The starting design was a 113-residue nanobody, modelled against helices of its target, a tautomerase cis-CaaD-like domain-containing protein. All structures and binding effects here were computed, and none of these binders was made or tested.

The target sequence was: MPLWHIYHPANTYSEQDKQDFARDITELYTSFGLPAFYVVVLFVEVGESDFYVGGKPSGDTVRIVVEHLARHLDDPEMRRRSTDRLDSIMVPYTRDRGLHWEFHTYESPRDLWKIAGQFPPPAGSEAEKAWARENKPIPY

The starting nanobody was: QVQLVESGGGLVQPGRSLRLSCAASGYDIIFYSMAWYRQAPGKQRELVASITLSRTTRYADSVKGRFTISRDNGKNTVYLQMNSLKPEDTAVYYCNVAIEDYWGQGTQVTVSS

Numbering runs sequentially along each chain rather than by an antibody scheme, and every edit was to the binder. Its CDR1 lay over target Leu28, Phe32, Arg85 and Ser88, while CDR2 gripped target Asp24. CDR3 rested near target Val91, and framework Tyr37 hydrogen-bonded to target Arg95 and Asp96. This design was the first running best.

Mutant 1 combined p.Tyr32His, p.Ser54Arg, p.Arg58Gln and p.Ile99Ala. Tyr32 and Ile99 had flanked target Ser88, while Ser54 and Arg58 had hydrogen-bonded to target Asp24 and the Asp96 backbone, respectively. The set was predicted to be very harmful, and no reliable pose emerged. Arginine may have been too long to replace serine's close bond, though any of the four edits could have contributed.

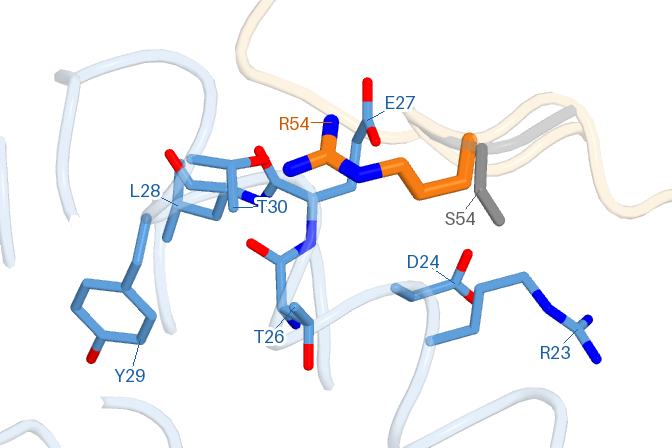
The p.Ser54Arg edit is overlaid on the earlier pose near target Arg23 and Asp24, with the old side chain gray, the new one orange and target residues blue. Only one of the repeated predictions is pictured each time, with dashes for its possible hydrogen bonds; the discussion ignores those that don't recur across predictions.

Mutant 2 carried p.Phe31Asp and p.Leu53Arg. Both old residues had touched target Leu28, with Phe31 also reaching target Phe32, and Leu53 target Ile89. The modelled interaction got far weaker, leaving no trustworthy pose. Charges probably suited this oily patch poorly, since burying them means stripping away their water.

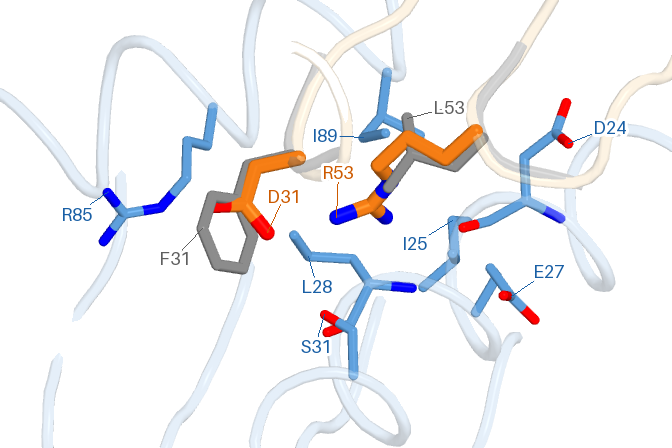
The p.Leu53Arg and p.Phe31Asp edits are overlaid on the earlier pose near target Leu28, Arg85 and Ile89.

In mutant 3, p.Ser50Asn changed a residue that had grazed target Asp96, and p.Ala98Trp one that had rested on target Val91. The pair was predicted to be severely damaging. The binder found no settled position, perhaps because tryptophan needed much more room than alanine.

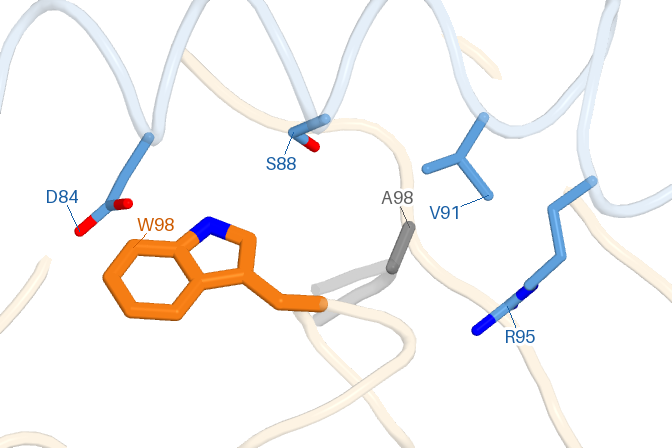
The p.Ala98Trp edit is shown with target Ser88, Val91 and Arg95.

Mutant 4 paired p.Tyr32Phe with p.Ser33Ile. Tyr32 had leaned on target Arg85 and Ser88, and Ser33 had hydrogen-bonded to that same serine beside target Pro92. Predicted binding fell sharply, with no dependable pose. Isoleucine's branched side chain, which cannot hydrogen-bond, was a plausible cause.

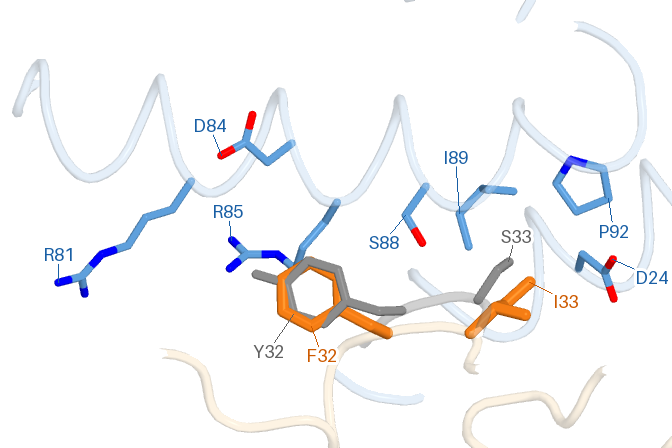
The p.Tyr32Phe and p.Ser33Ile edits appear with target Arg85, Ser88 and Pro92.

Mutant 5 made p.Thr56Ile, next to target Asp20, and p.Ile99Ser, where isoleucine had lain against target Asp84 and Ser88. These edits were predicted to be helpful, and both passed into the running best. Ile56 still touched target Asp20, while Ser99 only brushed target Asp84, Asp87, Val91 and Arg95. A small polar residue may have suited those largely charged surroundings, but the contacts gave no clear explanation.

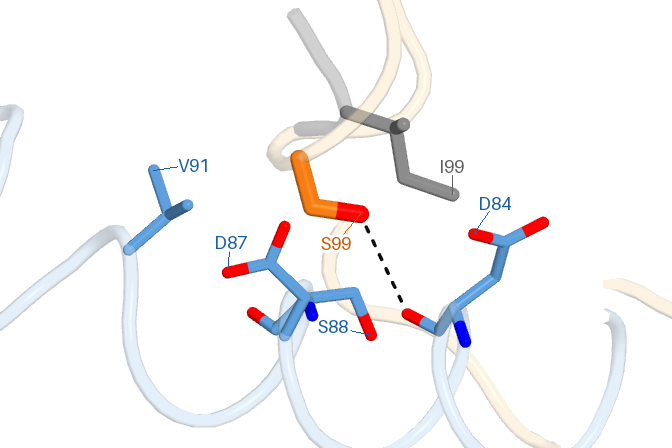
The p.Ile99Ser edit is shown among target Asp84, Asp87, Ser88 and Val91.

Mutant 6 brought p.Phe31Leu and p.Ala98Gly. Phe31 had covered target Leu28, Ser31, Phe32 and Arg85, and Ala98 had met target Val91. The modelled interaction got stronger, making this the running best. Leu31 kept all but the serine contact, Gly98 skimmed target Ser88, and binder Leu53 now reached target Asp24. The smaller residues may together have let the loops settle more snugly.

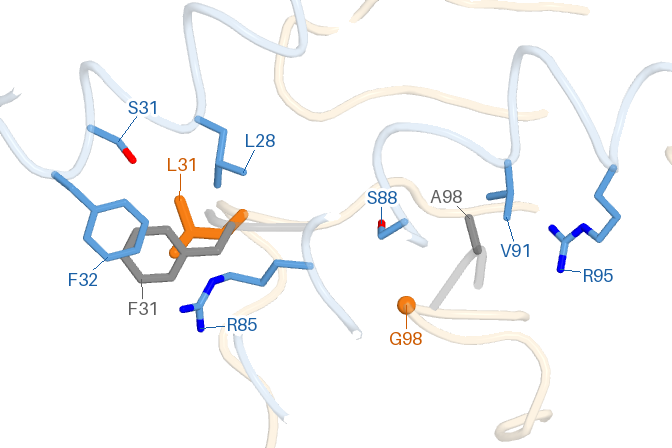
The p.Phe31Leu and p.Ala98Gly edits are drawn with target Leu28, Phe32, Arg85 and Val91.

Mutant 7 introduced p.Tyr32Val and p.Leu53Tyr. Tyr32 had lain along target Arg85 and Ser88, and Leu53 among target Asp24, Glu27, Leu28 and Ile89. This was predicted to be highly damaging, and no pose could be trusted. Valine likely covered too little surface at one site, or tyrosine crowded the other.

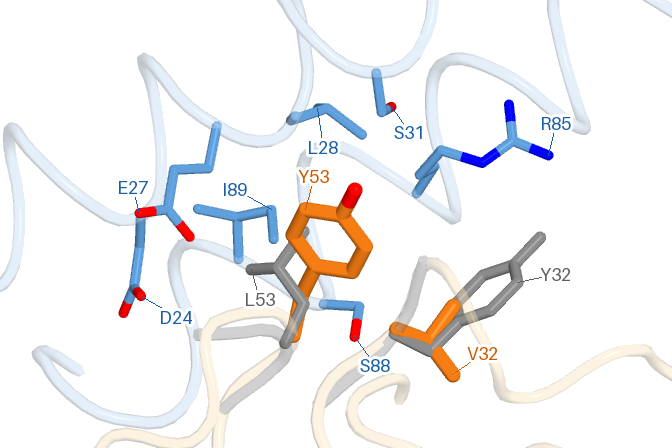
The p.Leu53Tyr and p.Tyr32Val edits appear with target Leu28, Arg85, Ser88 and Ile89.

Mutant 8 combined p.Tyr27Val, p.Ser54Lys, p.Ile56Val and p.Gly98Tyr. Tyr27 and Gly98 had lightly touched target Asp84 and Ser88, respectively. Ser54 had bonded to target Asp24 through backbone and side chain, and Ile56 had met target Asp20 and Arg23. The modelled interaction became much weaker and the pose uncertain. Long or bulky residues at 54 and 98 were again the suspects.

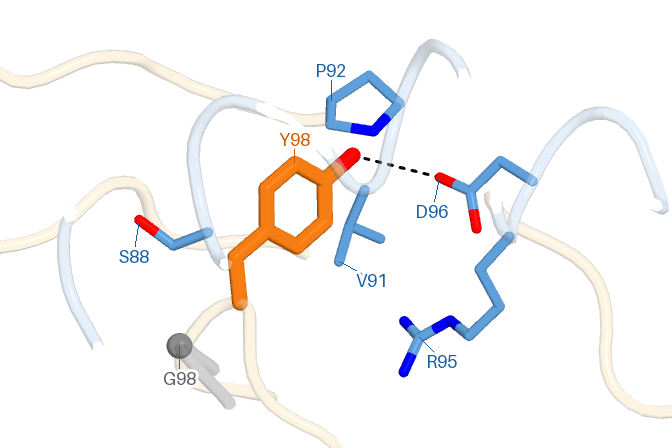
The p.Gly98Tyr edit is shown with target Val91, Pro92 and Arg95.

In mutant 9, p.Leu31Ser replaced the leucine on target Leu28 and Phe32, and p.Thr52Val the threonine hydrogen-bonded to target Asp24. The prediction was that they were very harmful, with no stable placement. Valine has threonine's shape without its hydroxyl, so the pair probably gave up both a hydrogen bond and hydrophobic cover.

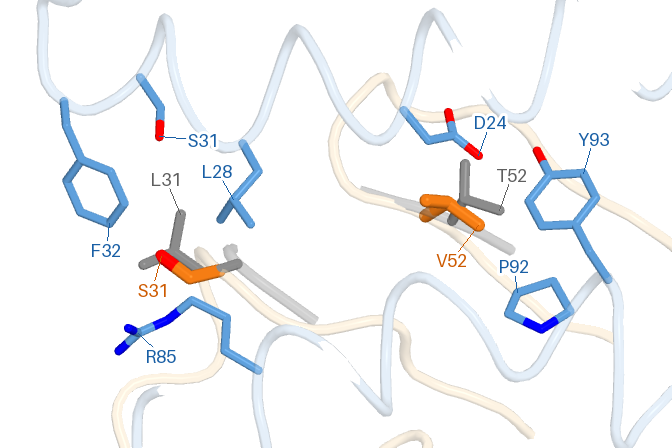
The p.Leu31Ser and p.Thr52Val edits are drawn with target Asp24, Leu28 and Phe32.

Mutant 10 carried p.Ile56Pro, beside target Asp20 and Arg23, and p.Glu100Trp, where glutamate had formed a salt bridge with target Arg95. Predicted binding dropped steeply, and the pose was unresolved. Tryptophan could not supply the negative charge, and proline may have distorted CDR2.

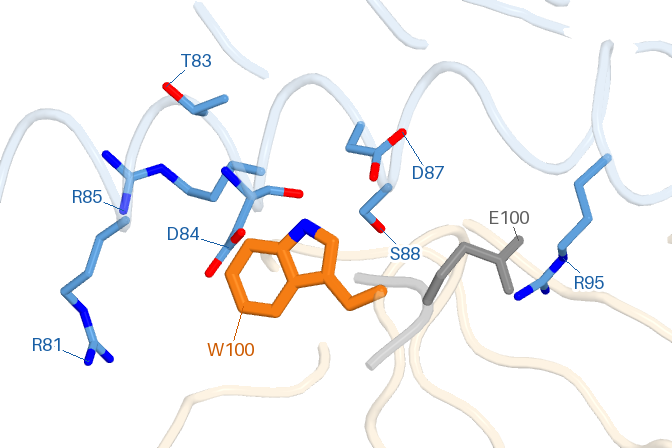
The p.Glu100Trp edit is overlaid on the earlier pose near target Asp84, Asp87 and Arg95.

Mutant 11 joined p.Ile29Phe, p.Ile30Lys, p.Tyr32Phe and p.Glu100Asp. Neither isoleucine had made steady contact. Tyr32 had touched target Arg85 and Ser88, and Glu100 had paired with target Arg95. The set was predicted to be advantageous and became the running best. Phe32 added contact with target Asp84, Asp100 kept the salt bridge, and residues 29 and 30 still had no steady partner. No single edit could be credited, but phenylalanine's presence here pointed to p.Ser33Ile as mutant 4's likelier problem.

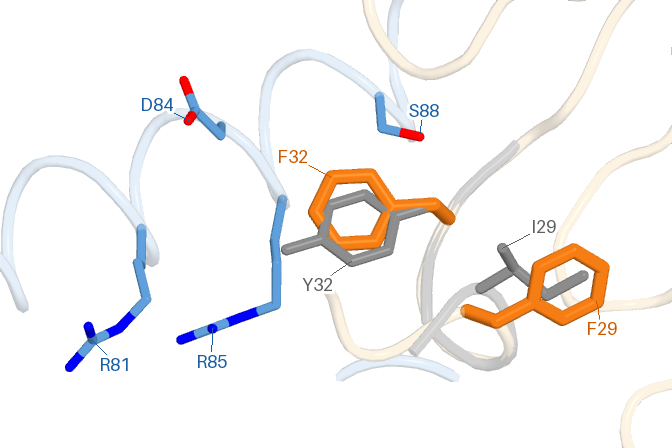
The p.Tyr32Phe and p.Ile29Phe edits appear with target Asp84, Arg85 and Ser88.

Mutant 12 made p.Leu31Asp, p.Phe32Glu, p.Ser54Glu and p.Asp100Trp. Leu31 and Phe32 had shared target Arg85, Ser54 had held target Asp24, and Asp100 target Arg95. Together the edits were predicted to be severely harmful, yielding no credible pose. Acids had replaced hydrophobic packing and the salt bridge partner was gone, either of which might have sufficed.

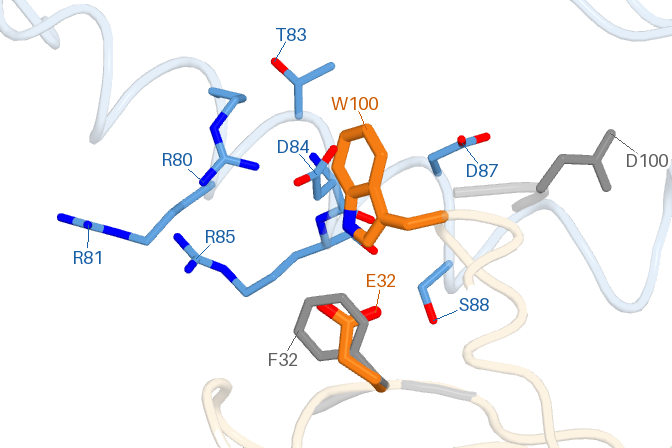
The p.Asp100Trp and p.Phe32Glu edits are overlaid on the earlier pose near target Asp84, Arg85 and Ser88.

Mutant 13 comprised p.Phe32Gln, p.Arg58Tyr, p.Asn96Trp and p.Asp100Gln. Phe32 had covered target Asp84, Arg85 and Ser88, Arg58 had lain by the like-charged target Arg97, and Asn96 and Asp100 had both held target Arg95. The modelled interaction got far weaker. Gln32 kept only a hydrogen bond to target Ser88, Tyr58 lost steady contact, Trp96 rested on target Val91 and Arg95, and Gln100 grazed target Asp84. Binder Gly98 and Ser99 also lost bonds to target Arg95 and Asp87, respectively. The new packing apparently could not replace that polar network.

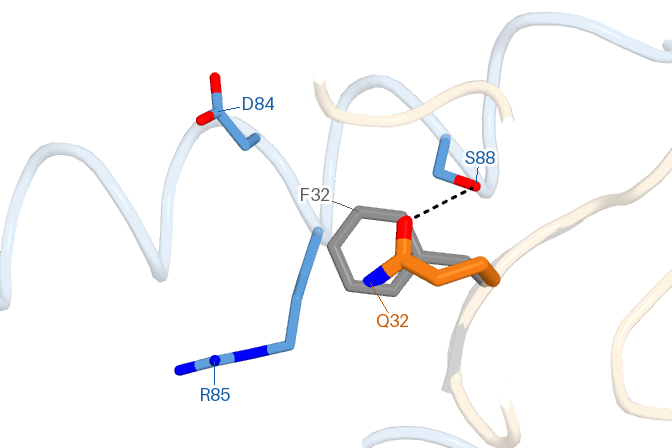
The p.Phe32Gln edit is shown with target Asp84, Arg85 and Ser88.

Mutant 14 combined p.Phe32Glu, p.Ser33His, p.Thr52Ile and p.Tyr102Phe. Phe32 and Ser33 had engaged target Ser88, Thr52 had bonded to target Asp24, and Tyr102 had just reached target Asp84. The edits were predicted to do great damage, and no clear pose remained. Losing a ring and two bonding hydroxyls at the centre of the interface was the probable reason.

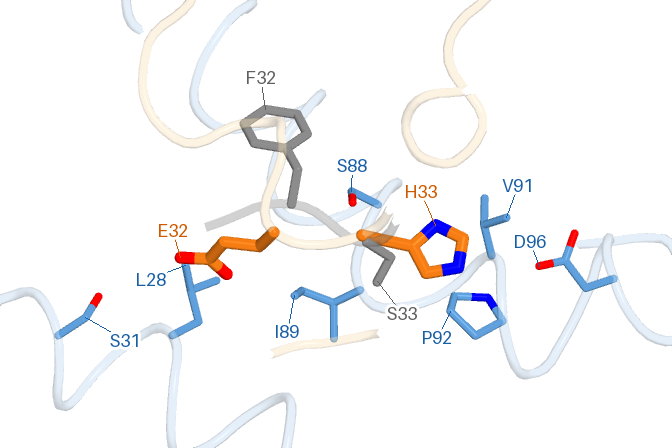
The p.Ser33His and p.Phe32Glu edits are overlaid on the earlier pose near target Ser88, Ile89 and Pro92.

Mutant 15 paired p.Phe32Pro, at the ring lying on target Arg85, with p.Ser54Asp, at the serine bonded to target Asp24. Much weaker binding was predicted, without a convincing pose. Proline may have bent CDR1, and one aspartate would be expected to repel the other.

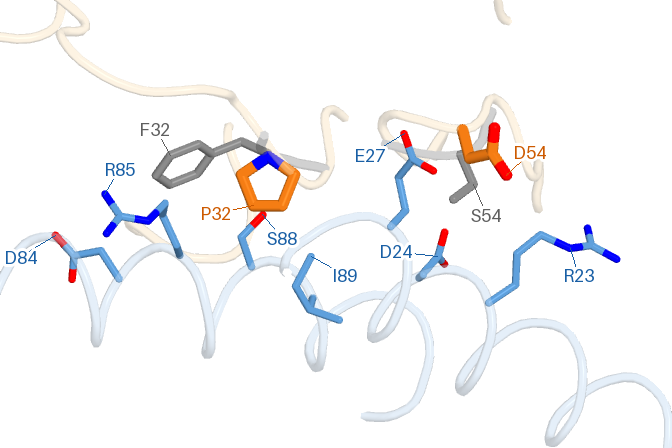
The p.Phe32Pro and p.Ser54Asp edits are overlaid on the earlier pose near target Asp24, Arg85 and Ser88.

Mutant 16 carried p.Leu31Gln, p.Phe32Trp, p.Ser33Asn and p.Ile56Leu. The old residues had touched, in order, target Leu28, Arg85, Ser88 and Asp20, among others. The combination was predicted to be very damaging. Most contacts survived, Gln31 added hydrogen bonds to target Ser31 and Arg85, and binder Arg58 gained a salt bridge to target Asp96. However, Asn33 lost target Pro92, and framework Tyr37 and Leu47 let go of target Asp96. The larger CDR1 residues may have shifted the whole binder.

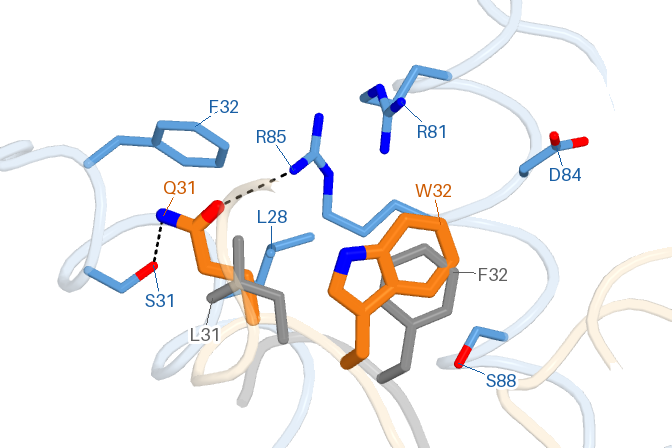
The p.Leu31Gln and p.Phe32Trp edits appear with target Leu28, Ser31, Arg85 and Ser88.

Mutant 17 made p.Ala35Gly, p.Ser50Asp, p.Leu53Phe and p.Gly98Ser. Ala35 had brushed target Arg95, and Ser50 target Pro92 and Asp96. Leu53 had nestled by target Leu28 and Ile89, and the Gly98 backbone had bonded to target Arg95. The modelled interaction weakened greatly, and the pose was unreliable. Crowding at 53 or 98, or repulsion from target Asp96, could have been responsible.

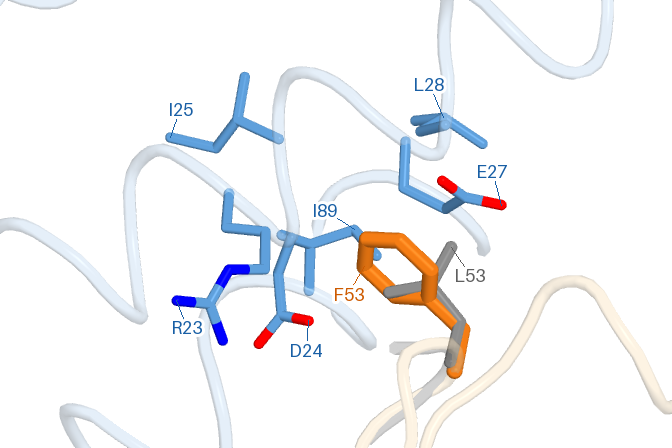
The p.Leu53Phe edit is overlaid on the earlier pose near target Glu27, Leu28 and Ile89.

The best design overall was mutant 11, which also carried the edits of mutants 5 and 6. It had a confidently modelled interface and was predicted to bind far better than the start.

Its sequence was: QVQLVESGGGLVQPGRSLRLSCAASGYDFKLFSMAWYRQAPGKQRELVASITLSRITRYADSVKGRFTISRDNGKNTVYLQMNSLKPEDTAVYYCNVGSDDYWGQGTQVTVSS

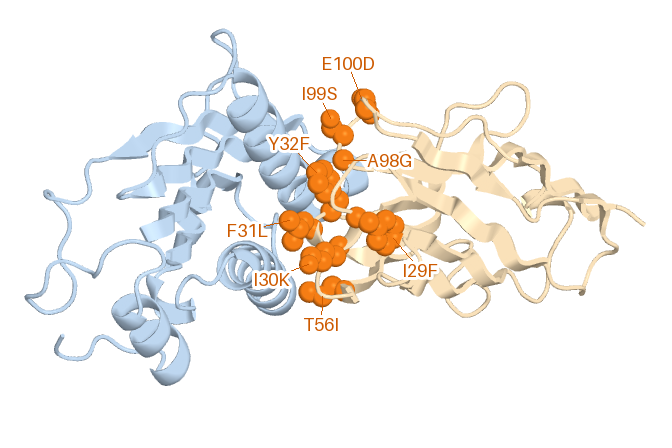
The final complex has the target pale blue and the binder pale orange, with side chains that differ from the start as orange spheres.

Because edits always came in groups, the lessons for single positions remain inferences. The predictions favored leucines at binder positions 31 and 53 over the target's Leu28 patch, and phenylalanine at 32 against target Arg85. They favored small hydroxyl residues, with Ser33 bonding to target Ser88, and Thr52 and Ser54 to target Asp24. Around target Arg95 they favored Asn96, Gly98, Ser99 and an acid at 100, with framework Tyr37 and Leu47 holding target Asp96. They disfavored polar or charged residues at 31, charges at 54, greater bulk at 33, 53 and 98, and loss of the ring at 32, the hydroxyl at 52 or the charge at 100.